# Nanobody recognition of a GIY-YIG nuclease family protein

The target was a GIY-YIG nuclease family protein from Cyclobacteriaceae: MKTFLYILHSQQLNRFYTGITTLEVEERLENHLAKKYSPLNYTQKANDWEVFFHLVCEDYSQARKIENHIKRMKSYKYIQNLKLYPDISIKLLKKYQSF

The starting nanobody, numbered sequentially along its chain, was: EVQLVESGGGLVQAGGFLRLSCELRGSTFSSYDMAWFRQAPGKEREFVAGMYVIPLYAEFVKGRFTISRDNAKSTVYLQMSSLKPEDTAIYFCARIRKGSALGSSSYVDYWGRGTQVTVSS

This is the structural model for those sequences.
Amino acid sequence: MKTFLYILHSQQLNRFYTGITTLEVEERLENHLAKKYSPLNYTQKANDWEVFFHLVCEDYSQARKIENHIKRMKSYKYIQNLKLYPDISIKLLKKYQSF
Amino acid sequence: EVQLVESGGGLVQAGGFLRLSCELRGSTFSSYDMAWFRQAPGKEREFVAGMYVIPLYAEFVKGRFTISRDNAKSTVYLQMSSLKPEDTAIYFCARIRKGSALGSSSYVDYWGRGTQVTVSS
Repeated sequence: MKTFLYILHSQQLNRFYTGITTLEVEERLENHLAKKYSPLNYTQKANDWEVFFHLVCEDYSQARKIENHIKRMKSYKYIQNLKLYPDISIKLLKKYQSF
Repeated sequence: EVQLVESGGGLVQAGGFLRLSCELRGSTFSSYDMAWFRQAPGKEREFVAGMYVIPLYAEFVKGRFTISRDNAKSTVYLQMSSLKPEDTAIYFCARIRKGSALGSSSYVDYWGRGTQVTVSS
């Protein structure tokens, strides 16, 4: 099942949010902005989230592994580099290939 | 028809300044990354700067150029300072495929026709 790894940015918070979805990324973003998720979800802290980056993954498992990798890096610069250098995401897709 | 219309190129002495502009007509601007690429004679087209909200720059820029945008005018700018003869090139405006990486011409939806920048010694 086609799954997206996505990264949102809020200028108000000056923060990134990393997630995955089987929805189209714009639909997922609209759901965040409409406050459809838990009030404890970090995305509920701002109303100006926009898509910064997305990556088409083969399936949910690959997307989850890449999401976890990005979250473990805990690096603003790493996220900017994903946007700047396509080779990074190409290597992540290969590293976490599903069967 | 989608058009990207660059302006602001020209001849300038080393150490000089230029401001490039690019207006997108006939399609959506505000939700897309916009970028500048350049191509010197005999070389491959290379990324210079891009942004949606966060400006990102090629390493060779080293703080000399600033990208900005005005969504109300559907226009992206490149403010160039401390220009060097090595900056001589045709500069191309580009709209990037939504959500894609900036640093490769492979992700460009639309190119402008380019504007010449020439920096003399």

All structures and binding outcomes here were predictions, with no experimental measurements behind them.

## CDR3 and the target's Lys83

D33Y+G99Q+L102E in the binder likely made it far poorer than the starting design. Binder Asp33 in CDR1 had formed a salt bridge with target Lys83, while in CDR3, Gly99 and Leu102 had made backbone hydrogen bonds with target His54 and Lys83, respectively. No reliable complex emerged, and no single substitution could be blamed.

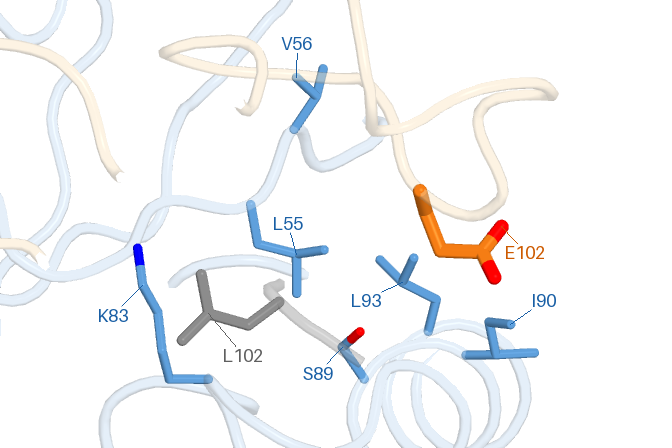
L102E overlaid on the earlier pose near target Lys83, Ile90 and Leu93, with the old side chain gray, the new one orange and target residues blue. These views use one predicted model apiece and draw its polar contacts as dashes; the text goes by what most predictions agree on, which may be fewer bonds.

Carrying K98R+A101V, the next candidate probably bound about as well as the starting design. In CDR3, Arg98 formed a salt bridge with target Glu26, which lysine had only grazed. Val101 kept alanine's contact with target Pro86 and added Phe53 and Lys83. Binder Tyr107 lost Pro86, possibly offsetting these gains.

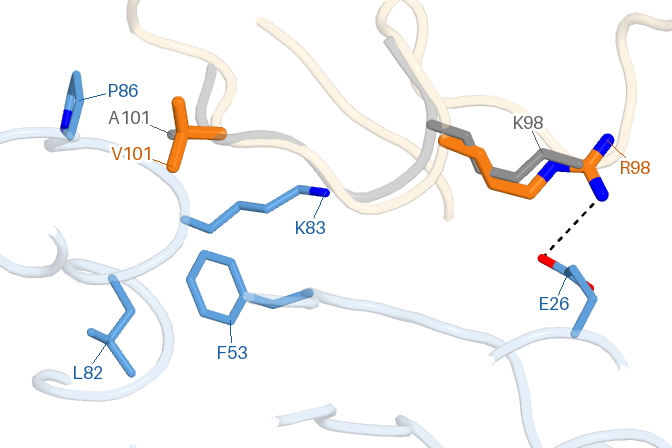
K98R+A101V with target Glu26, Phe53, Lys83 and Pro86.

Predicted binding strength for A101V+G103K was higher than for the starting design. Val101 lay against target Lys83 and Pro86. Lys103 kept glycine's backbone hydrogen bond with target Leu84 and added packing against Leu84 and Tyr85, plausibly through its long aliphatic stem. Binder Leu102 also reached Leu84, although Tyr107 again lost Pro86. Both substitutions were carried forward.

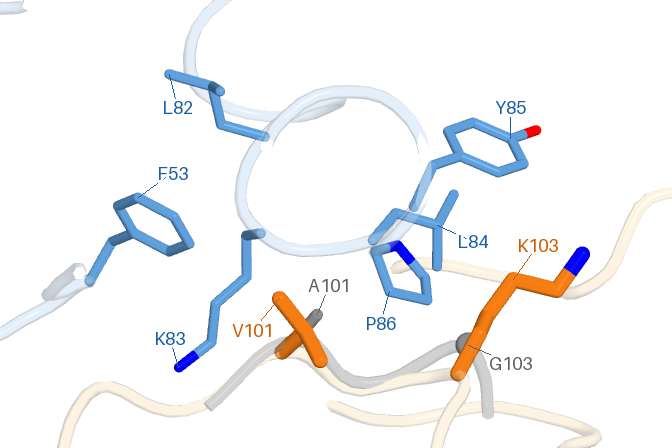
A101V+G103K with target Lys83, Leu84, Tyr85 and Pro86.

## CDR2 and the target's Glu50

If tested, Y52H was expected to come out far ahead of the best design so far. In that design, Tyr52 in CDR2 had simply rested against Glu50 on a target strand. Histidine kept the packing and added a hydrogen bond, suggesting that the smaller ring placed its donor better for the carboxylate. His52 was retained.

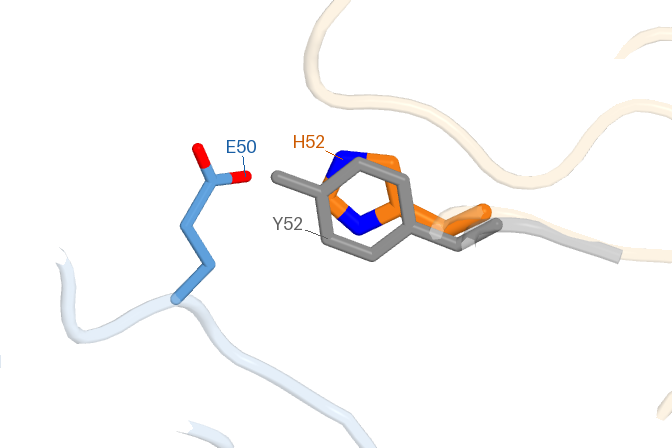
Y52H beside target Glu50.

H52Y+Y57R+G99I likely gave a much poorer binder than the best design so far. It undid the histidine at target Glu50, replaced a CDR2 tyrosine that only brushed target Leu84, and put a β-branched residue where the binder's backbone paired with target His54. The modelled pose was too uncertain to separate these effects.

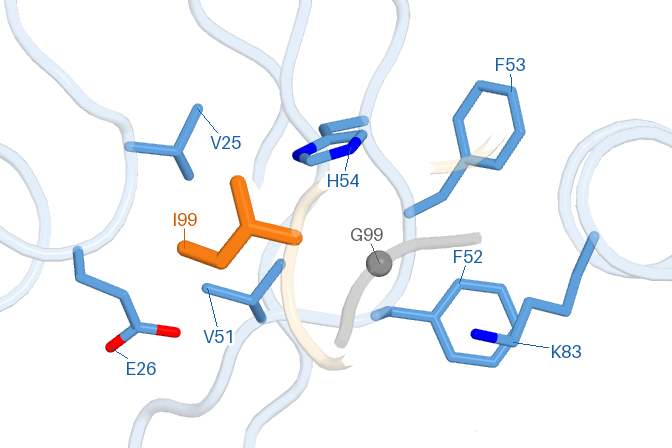
G99I overlaid on the earlier pose near target Glu26, Phe53 and His54.

With V53H+S100D, the binder was probably weaker than the best design so far. Binder His53 kept valine's packing on target His9 and Gln11 and added a hydrogen bond to His9. Asp100 kept serine's backbone bond to target Lys83 and gained a hydrogen bond to His54. Binder Val101 lost Lys83, but contacts mostly grew, leaving the decline unexplained.

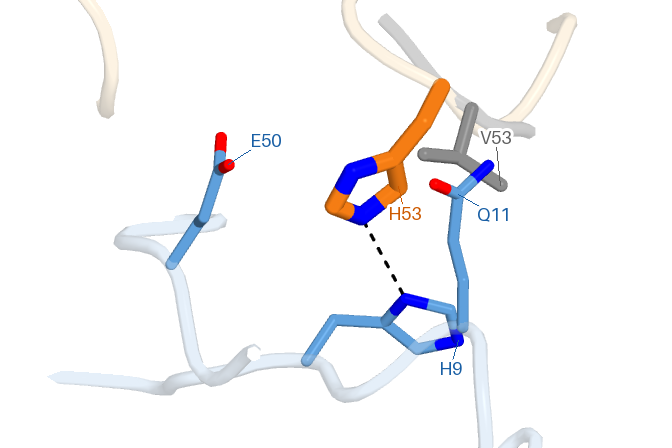
V53H with target His9, Gln11 and Glu50.

Computed binding strength for H52N+V53L seemed level with the best design so far. Asn52 preserved the hydrogen bond to target Glu50 without histidine's packing, hinting that a compact donor mattered more than a ring. Leu53 touched target Gln11 but no longer His9, while binder Ile54 picked up Phe52.

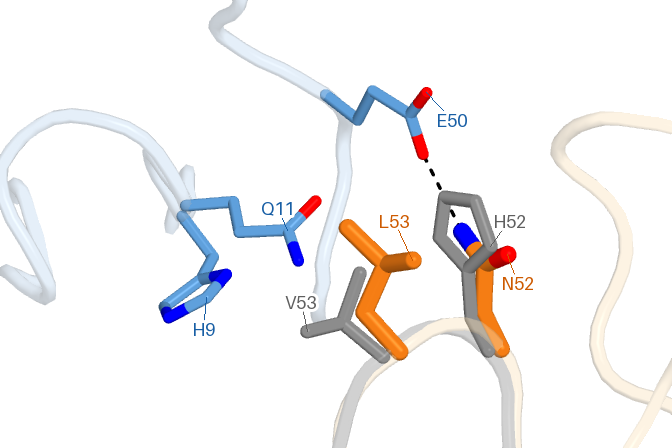
H52N+V53L with target His9, Gln11 and Glu50.

In a test, H52R+S100D+V101Y was predicted to fall far behind the best design so far. Arginine replaced the compact partner of target Glu50, aspartate brought charge near target His54, and tyrosine replaced the valine fitted against target Phe53, Lys83 and Pro86. Crowding was conceivable, but there was no dependable pose to show it.

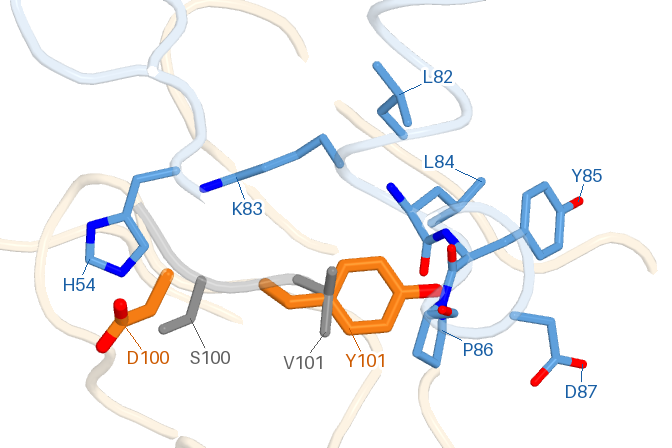
S100D+V101Y overlaid on the earlier pose near target His54, Lys83 and Pro86.

## CDR3 between the target's Glu26 and Pro86

K98R alone likely left the binder on par with the best design so far. By now, binder Lys98 formed a salt bridge with target Glu26, whereas arginine only skimmed Glu26 and His54. Since neither making this bridge earlier nor losing it here shifted the outcome, it appeared to contribute little.

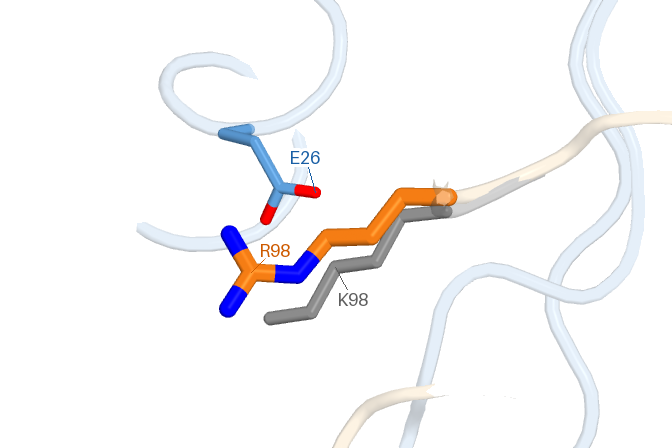
K98R beside target Glu26.

Carrying D33S+K98P+V101G, the binder was probably far weaker than the best design so far. The substitutions removed the charges facing target Lys83 and Glu26, along with the side chain covering target Phe53 and Pro86. Proline and glycine may also have altered the shape of CDR3. No credible binding mode was found.

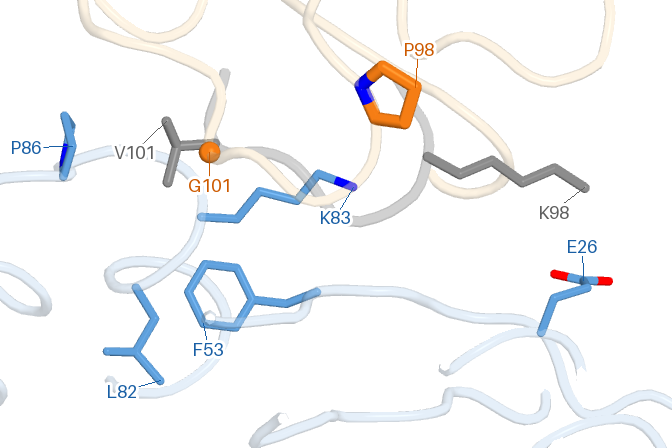
K98P+V101G with target Glu26, Phe53, Lys83 and Pro86.

Predicted binding strength for G99S+V101T+L102F was much lower than for the best design so far. Serine added a side chain opposite target His54, threonine introduced a hydroxyl at a largely nonpolar contact, and phenylalanine enlarged the residue lying on target Lys83 and Leu84. The candidate could not be placed with confidence, so the cause remained open.

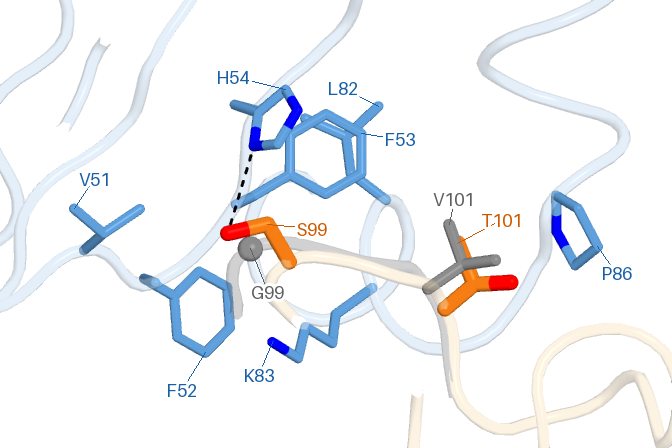
G99S+V101T with target Phe53, His54, Lys83 and Pro86.

Had V53W+G99S+S100P been tested, it was expected to trail far behind the best design so far. Tryptophan brought bulk where valine had met target His9 and Gln11. Serine and proline changed the CDR3 stretch whose backbone bonded to target His54 and Lys83, and proline has no amide hydrogen to donate. The predicted arrangement was again unreliable.

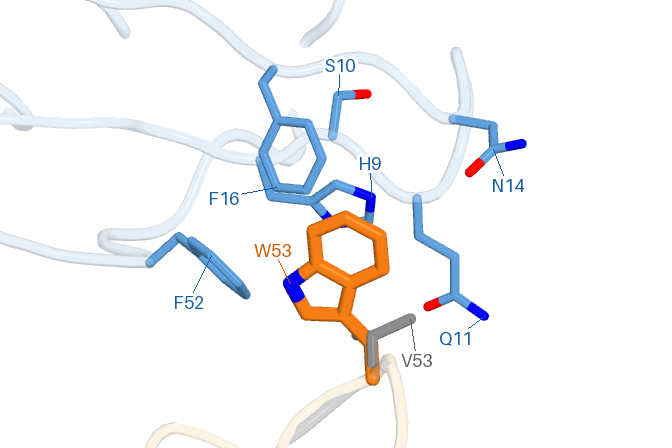
V53W overlaid on the earlier pose near target His9, Gln11 and Phe16.

I54V+V101P+K103G likely produced a far poorer binder than the best design so far. In CDR2, Val54 kept target His9 but traded Phe16 for Phe52. Pro101 held only target Pro86, losing Phe53 and Lys83. Gly103 retained the backbone bond to target Leu84 but gave up packing on Leu84 and Tyr85, and binder Leu102 also left Leu84. Backbone bonds apparently could not make up for the thinner packing.

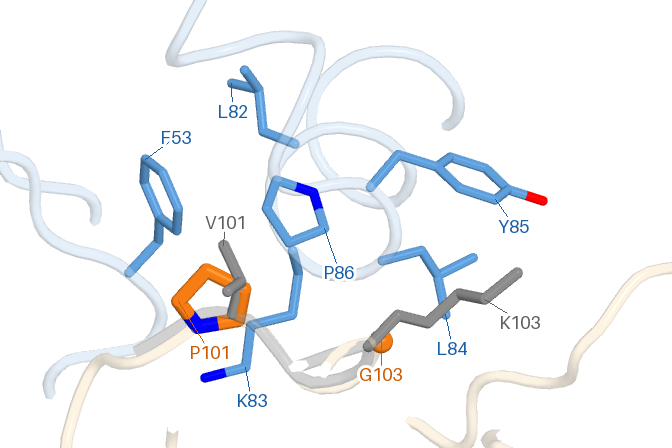
V101P+K103G with target Phe53, Lys83, Leu84, Tyr85 and Pro86.

With S100A, the binder was probably no different in strength from the best design so far. Alanine made the same backbone hydrogen bond to target Lys83 as serine had, suggesting that the hydroxyl was dispensable.

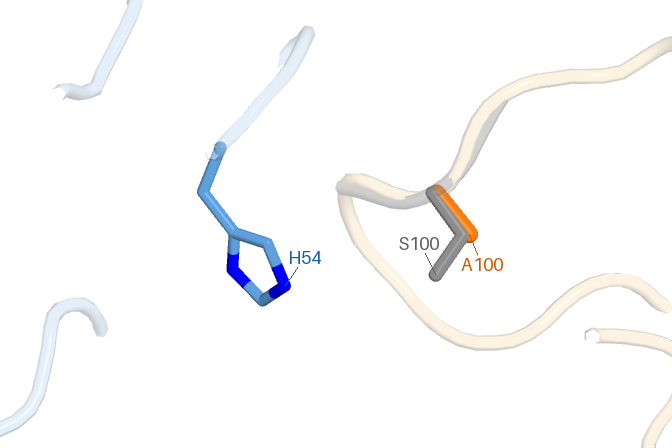
S100A near target His54.

## The target's strands and adjoining helix

Modelled binding strength for V53T+Y57K+G99Y was higher than for the best design so far. Thr53, similar to valine in shape but polar, hydrogen-bonded to target His9 and, through a backbone contact, to Gln11. Tyr99 kept glycine's backbone bond with target His54, packed against Glu26, Val51, Phe53 and His54, and hydrogen-bonded to Glu26. Lys57, like the tyrosine before it, hardly met target Leu84. The new contacts pointed to Thr53 and Tyr99, although neither was tried alone. All three substitutions were carried forward.

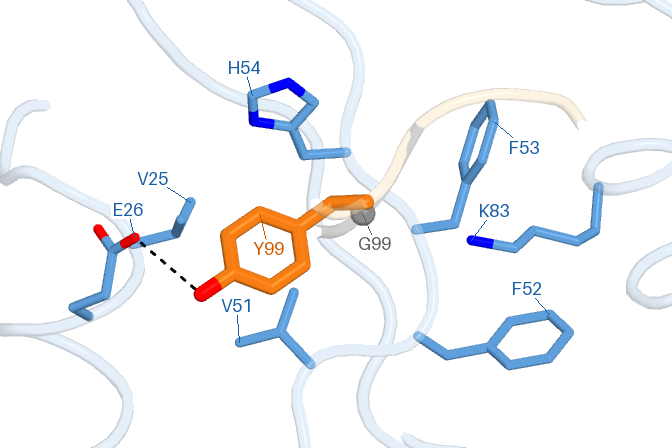
G99Y with target Glu26, Val51, Phe53 and His54.

If tested, D33T+L102N was predicted to land far behind the best design so far. Both substitutions affected partners of target Lys83: threonine lacked the charge of binder Asp33, and asparagine lacked the nonpolar surface of Leu102. No trustworthy pose remained, consistent with a dependence on at least one of these residues.

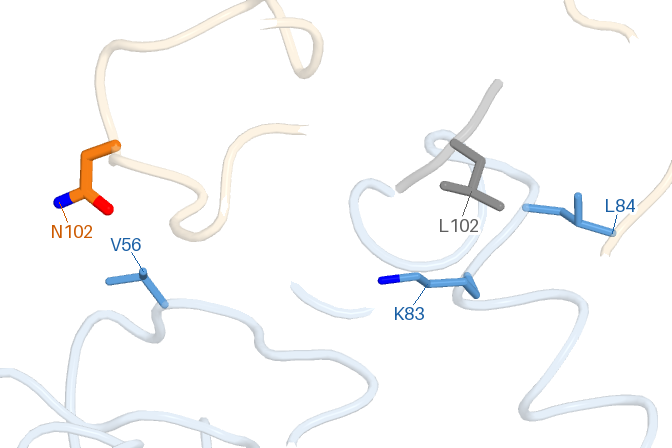
L102N overlaid on the earlier pose near target Val56, Lys83 and Leu84.

## The complete interface

The best design overall carried Y52H+V53T+Y57K+G99Y+A101V+G103K. It had a confidently modelled interface and was predicted to bind far better than the starting nanobody.

Its sequence was: EVQLVESGGGLVQAGGFLRLSCELRGSTFSSYDMAWFRQAPGKEREFVAGMHTIPLKAEFVKGRFTISRDNAKSTVYLQMSSLKPEDTAIYFCARIRKYSVLKSSSYVDYWGRGTQVTVSS

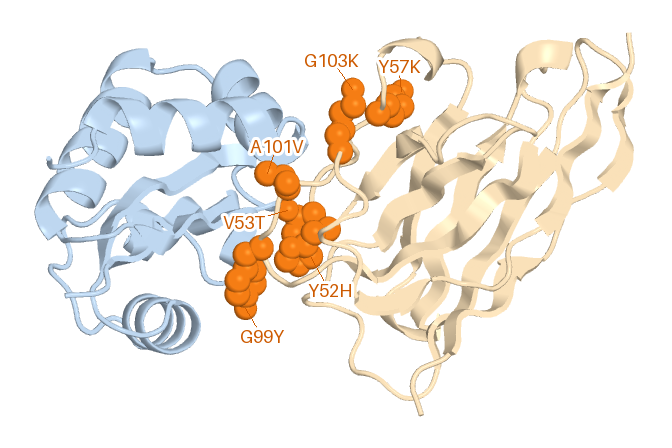
The final complex, with the target pale blue, the binder pale orange and side chains differing from the start as orange spheres.

## What the target favored

Around target Lys83 to Pro86, the predictions favored an acidic residue at binder position 33, valine at 101, leucine at 102 and a long side chain such as lysine at 103. Backbone hydrogen bonds held this CDR3 stretch, while binder Phe47 and Leu56 added packing on target Leu84.

Along the target's strands, they favored a compact hydrogen-bond donor at binder position 52, with histidine the clearest single gain. The best model also had a small polar residue at 53, isoleucine at 54 against target Phe16 and Phe52, and tyrosine at 99 reaching target Glu26. Binder position 98 tolerated lysine or arginine, and 100 serine or alanine.

The predictions argued against removing Asp33, replacing Leu102, putting proline in CDR3 or stripping the packing at 101 and 103, although each warning came from combined substitutions. Extra polar contacts alone did not ensure better predicted binding.